# Substitutions in a minibinder against a transcriptional regulator

The target is a transcriptional regulator, possibly just one domain of it.

Target sequence: MIEKASDATARSRWAPAPDQLPGDLTELTGPTQGTVVLPLHLAWSGLRAFDLGDEKLLLGMYRIVLLNGRREDYTCYLDAAQLIAHWPILRKMLGRGVRTVWEDRFAQLQPAAAA

Starting binder sequence: SNLFQEKMKKKTLLTLDLILMIMKNAKEDEDDDELERKFEKVDEIVNEEDSFEEMKKVVGDDKAMMKLLKKKLNQ

Predicted starting complex, target first:
Amino acid sequence: MIEKASDATARSRWAPAPDQLPGDLTELTGPTQGTVVLPLHLAWSGLRAFDLGDEKLLLGMYRIVLLNGRREDYTCYLDAAQLIAHWPILRKMLGRGVRTVWEDRFAQLQPAAAA
Amino acid sequence: SNLFQEKMKKKTLLTLDLILMIMKNAKEDEDDDELERKFEKVDEIVNEEDSFEEMKKVVGDDKAMMKLLKKKLNQ
């Protein structure tokens, strides 16, 4: 009887250390199409294979990586253009801690400024 | 293993549908902590067998899905 995924979710909603974020969004050169298989440390108890042609699965994978990942995961699995394009939705799915760290670092992610 | 992954895919897609519906209906002043609590509750609902079967019956109707979600998340 493990505490539910809440412990992992609570840990993943906490802001990452600033040095875990990439120095620039152009470092995010992950795939933009096809099926991506996440490593076990990101997807240990759920779906591991994400068809990025499905918008919902793309959002799901991005949420997992942003909530649970570290620098290597961000650069390996996220794409800069896709992150920026989907940020208006993603930012609401991540919680204040993660959202704030990313938005403070990257002006491209601030919805009011980007409009 | 294939059957397990297909089940996980259906649960993941349902979870994402519910999260997106919560976000679409969220008021501008809704607290981020309250939204996170709602998302945690979605995971509980999706993982319970009875709730999963009930949601599967109604996922094909957006109005029914919204009604079910409001019932499960409003206190």

Every structure and outcome here is a computational prediction, and none is a laboratory measurement.

## 1. L20I

What does L20I, in the binder's first helix, do to the starting design?

Result: Predicted binding is about the same. Ile20 rests against target Lys56, as leucine does. The binder shifts, losing contact with target Leu57 and gaining it with Lys92, changes that may offset each other. The starting design remains the running best.

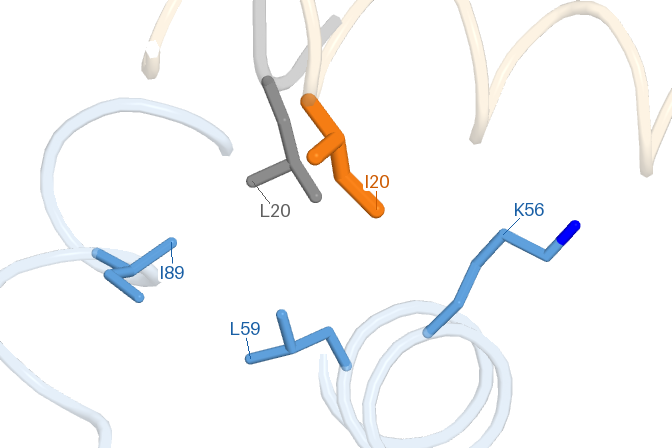
L20I near target Lys56, Leu59 and Ile89, with the old side chain gray, the new one orange and target residues blue. Dashes in these pictures mark polar contacts in a single prediction; the text counts only contacts that most of the models share.

## 2. L16Q

How does the first helix respond to the polar substitution L16Q?

Result: The modelled interaction holds steady. Leu16 touches target Lys56 and Gly60, while Gln16 retains only Gly60. A neutral polar side chain seems tolerable here, but the mutant is not carried forward.

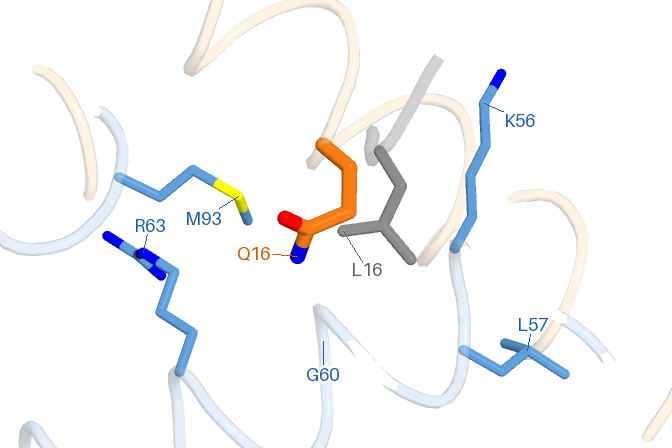
L16Q with target Lys56, Leu57, Gly60, Arg63 and Met93.

## 3. L16R

What if L16R places a positive charge at that position?

Result: Predicted binding is weaker, and the substitution is dropped. No reliable pose emerges, so the new contacts are unknown. Arginine, unlike glutamine, may be repelled by nearby target Lys56 and Arg63.

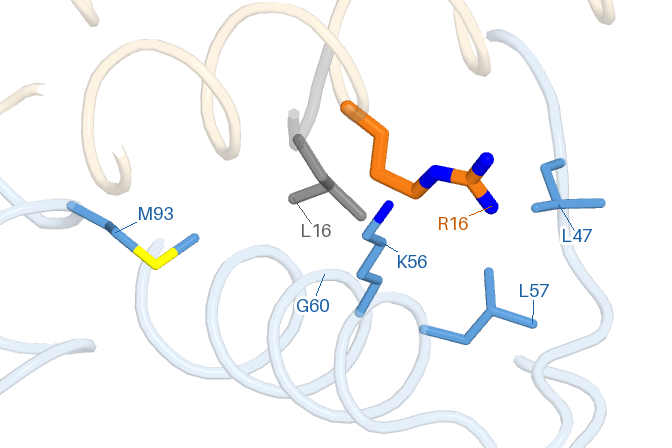
L16R with target Lys56, Leu57, Gly60 and Met93.

## 4. K9I

What follows when K9I removes a charge early in the first helix?

Result: There is little change in predicted binding. Ile9 meets target Leu47 just as Lys9 does, suggesting that this contact needs no charge. The binder moves, and its Met8 leaves target Gly46 and Leu47. The running best stands.

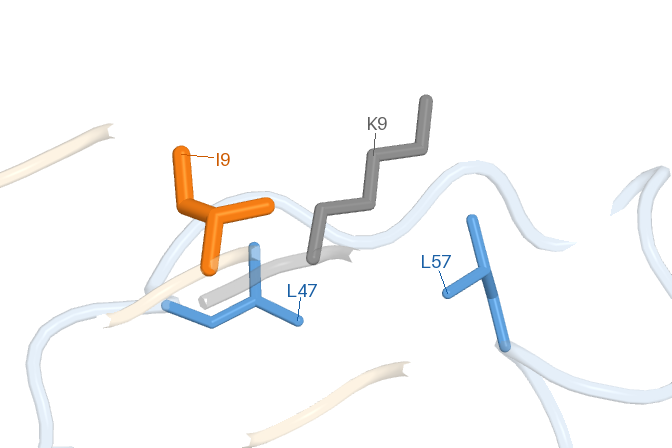
K9I beside target Leu47 and Leu57.

## 5. L20A

How does the binder fare when L20A shortens a first-helix side chain?

Result: The modelled interaction gets weaker, so Leu20 stays. The mutant's placement is uncertain. Leucine and isoleucine both reach target Lys56, and alanine may be too small to supply that nonpolar contact.

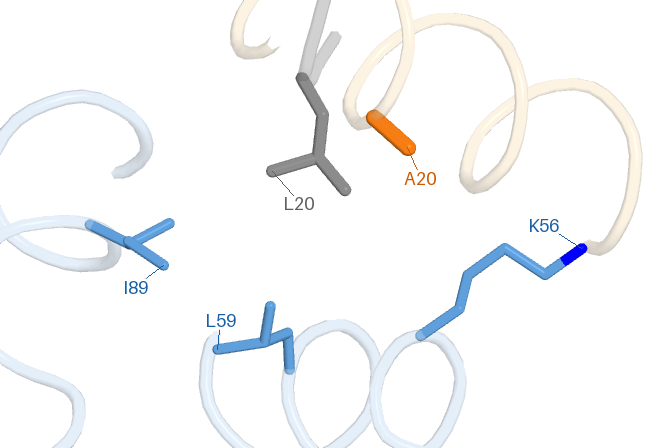
L20A near target Lys56, Leu59 and Ile89.

## 6. K9Y

What is the effect of an aromatic ring introduced by K9Y?

Result: This mutant's predicted binding is weaker, and it is set aside. It has no dependable pose. One possibility is that the space beside target Leu47 accommodates lysine or isoleucine more easily than a broad, rigid ring.

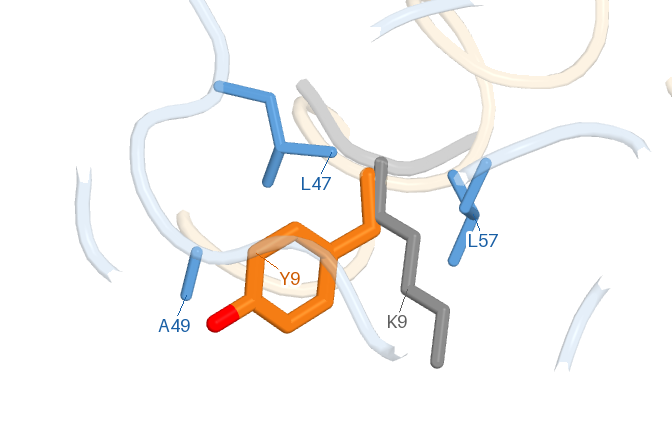
K9Y laid onto the earlier design's pose, with target Leu47, Ala49 and Leu57.

## 7. E40W

What happens with E40W, in the binder's second helix?

Result: Predicted binding stays roughly level. Glu40's salt bridge to target Arg13 gives way to nonpolar contact between Trp40 and target Leu67. This looks like an even trade, and the running best is unchanged.

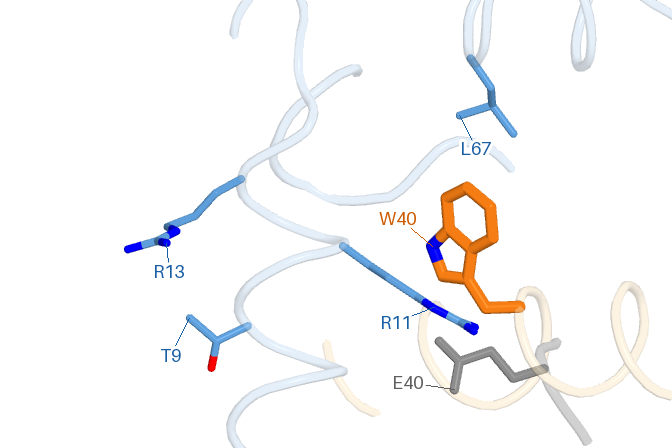
E40W among target Thr9, Arg11, Arg13 and Leu67.

## 8. M23Y

How does M23Y, late in the first helix, compare with the running best?

Result: The modelled interaction is about as strong. Tyr23 keeps methionine's contacts with target Ile89 and Lys92 but loses Met93. New salt bridges from binder Asp32 to target Arg91 and Lys92 may compensate. The substitution is not kept.

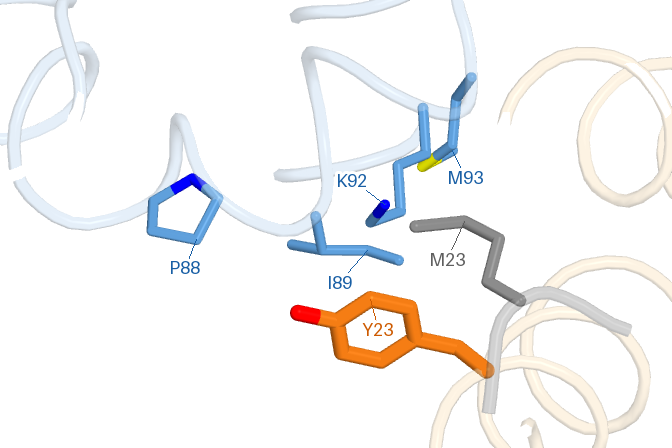
M23Y with target Pro88, Ile89, Lys92 and Met93.

## 9. M8N

What comes of M8N, which puts a small amide in the first helix?

Result: Predicted binding hardly changes. Met8 lies against target Gly46 and Leu47, whereas Asn8 hydrogen-bonds to the backbone of target Ser45. The binder repositions, gaining some contacts and shedding others. The starting design is still the running best.

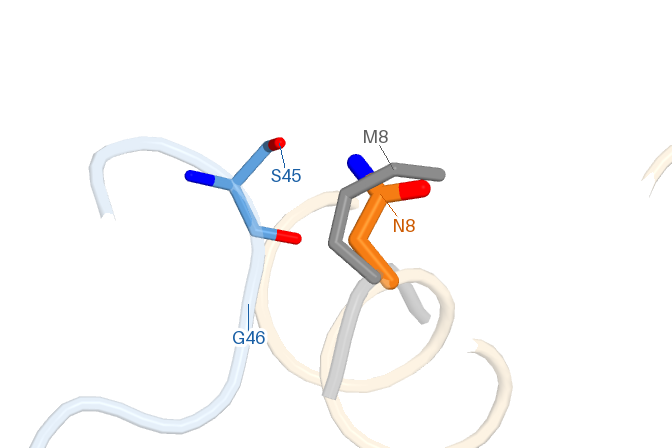
M8N near target Ser45 and Gly46, with the old binder laid onto the new pose.

## 10. E44R

What does the charge reversal E44R do in the second helix?

Result: The modelled interaction is essentially unaffected. Neither Glu44 nor Arg44 makes lasting contact with the target, which probably explains why the charge matters so little. The substitution is left behind.

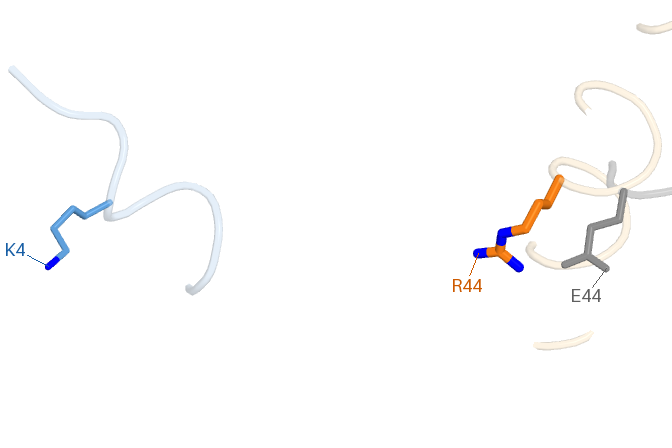
E44R shown with target Lys4.

## 11. L16F

What happens when L16F puts an aromatic side chain in the first helix?

Result: Predicted binding is much stronger, and this mutant becomes the running best. Phe16 keeps leucine's contacts with target Lys56 and Gly60 and also reaches Leu59 and Met93. The ring appears to fill a nonpolar space that leucine and glutamine leave partly empty, without bringing arginine's charge. Further along the interface, binder Gln5 now touches target Leu47 and hydrogen-bonds to the Gly46 backbone.

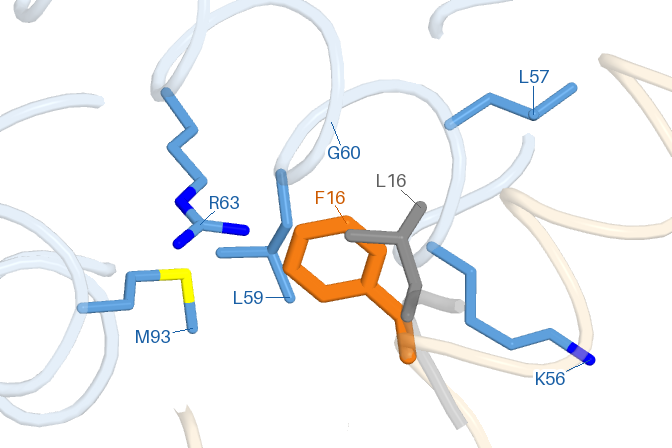
L16F among target Lys56, Leu59, Gly60 and Met93.

## 12. L20I

How does L20I fare with Phe16 in place?

Result: The modelled interaction gets much weaker, so Leu20 is retained. Both side chains only graze the target, and their own contacts do not explain the drop. However, the binder shifts, and its Gln5 loses its hydrogen bonds to the backbone of target Gly46 and Arg48. Isoleucine branches close to the backbone, a shape that may suit the starting pose but disturb this one.

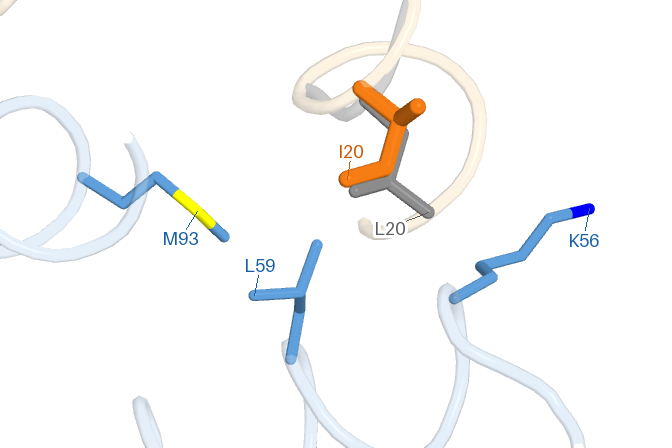
L20I near target Lys56, Leu59 and Met93, with the old binder laid onto the new pose.

## 13. E40L

What does E40L do to the second helix of the running best?

Result: Predicted binding is stronger, and the running best now carries L16F and E40L. In the Phe16 design, Glu40 has no stable partner. Leu40 settles against target Met93, and binder Phe39 gains contact with target Ile89. Leucine plausibly extends the nonpolar cluster around Met93. Tryptophan reaches Leu67 instead, without benefit, though it is tested only in the starting design.

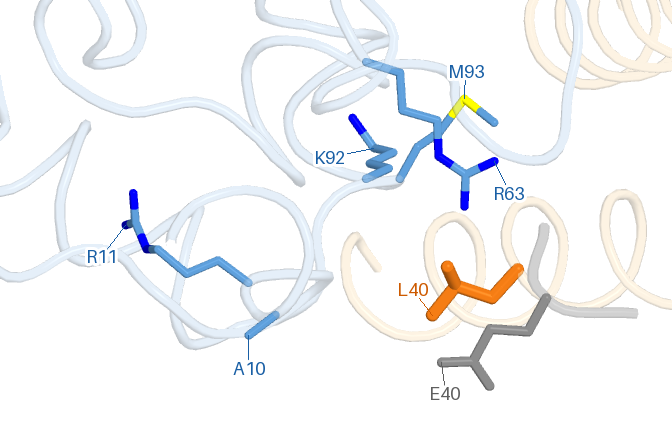
E40L with target Arg63, Lys92 and Met93.

## 14. F39I

What is the effect of F39I at the neighbouring binder position?

Result: Predicted binding is far weaker, and Phe39 stays. Its ring spans target Ile89, Lys92 and Met93, while Ile39 misses Ile89. Binder Met23 picks up contacts with target Ile89 and Lys92, but these apparently cannot replace the ring's coverage.

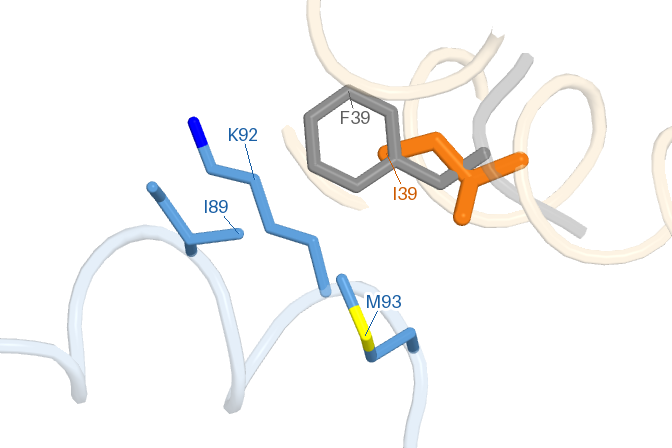
F39I facing target Ile89, Lys92 and Met93.

## 15. K9I

What does K9I do alongside Phe16 and Leu40?

Result: The modelled interaction gets far weaker, leaving the running best as it is. Lys9 lies across target Leu47 and Leu57, but Ile9 touches Gly46 and Leu47. The binder moves, and its Gln5 hydrogen bonds disappear. Lysine's long, flexible chain may support this pose by reaching Leu57, a contact it lacks in the starting design, where isoleucine is tolerated.

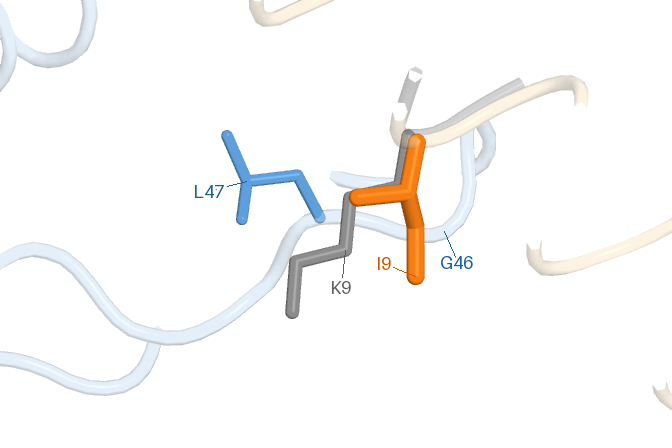
K9I beside target Gly46 and Leu47, with the old binder laid onto the new pose.

## 16. Q5E

What follows when Q5E turns an amide into an acid near the binder's N-terminus?

Result: The mutant is much weaker in predicted binding and is not adopted. Gln5 hydrogen-bonds to the backbone of target Gly46 and Arg48 and nestles against Leu47 and Arg48, whereas Glu5 only brushes Leu47. Glutamate is similar in size but cannot donate a hydrogen bond to a backbone carbonyl, which probably loosens this end of the helix.

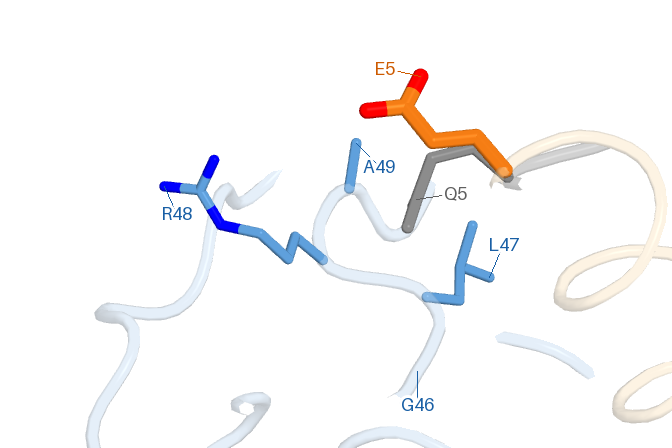
Q5E along target Gly46, Leu47, Arg48 and Ala49.

## 17. F39A

What happens when F39A trims a second-helix side chain to a methyl group?

Result: Predicted binding is again much weaker, and the running best is retained. Ala39 touches only target Lys92, giving up phenylalanine's contacts with Ile89 and Met93. Together with F39I, this suggests that the site needs a large side chain and that being nonpolar is not enough.

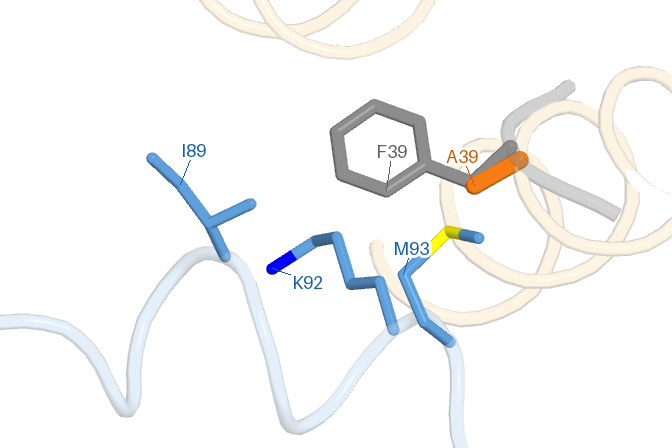
F39A facing target Ile89, Lys92 and Met93.

## The final design and what the target favors

The best design carries L16F and E40L. Its modelled interface is confident, and its predicted binding is much stronger than the starting design's.

Final binder sequence: SNLFQEKMKKKTLLTFDLILMIMKNAKEDEDDDELERKFLKVDEIVNEEDSFEEMKKVVGDDKAMMKLLKKKLNQ

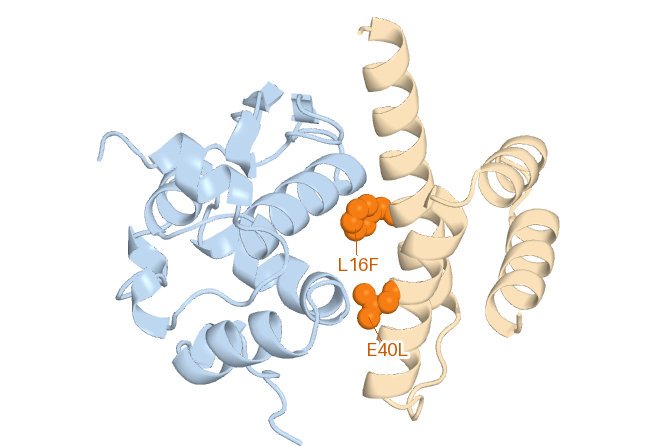
The whole final complex, with the target pale blue, the binder pale orange and the side chains that differ from the start as orange spheres.

The predictions favor a nonpolar cluster around target Met93. Binder position 16 does best with phenylalanine, which also covers target Lys56, Leu59 and Gly60. Position 39 favors phenylalanine across target Ile89, Lys92 and Met93, and leucine at position 40 adds to the same patch.

At the target's Gly46 to Arg48 loop, the models favor binder Gln5 for its backbone hydrogen bonds, with Lys9 stretched over target Leu47 and Leu57. Binder Leu20 is worth keeping despite its light contact. Binder Asp17, Asp32, Asp33, Glu36 and Asp43 form modelled salt bridges with the target's lysines and arginines, although no mutant tests them individually.

The predictions argue against arginine at binder position 16, smaller side chains at 39, glutamate at 5, tyrosine at 9 and alanine at 20. They also disfavor isoleucine at 9 or 20 in the designs carrying Phe16, so a substitution that looks harmless in one design needs checking again in the next.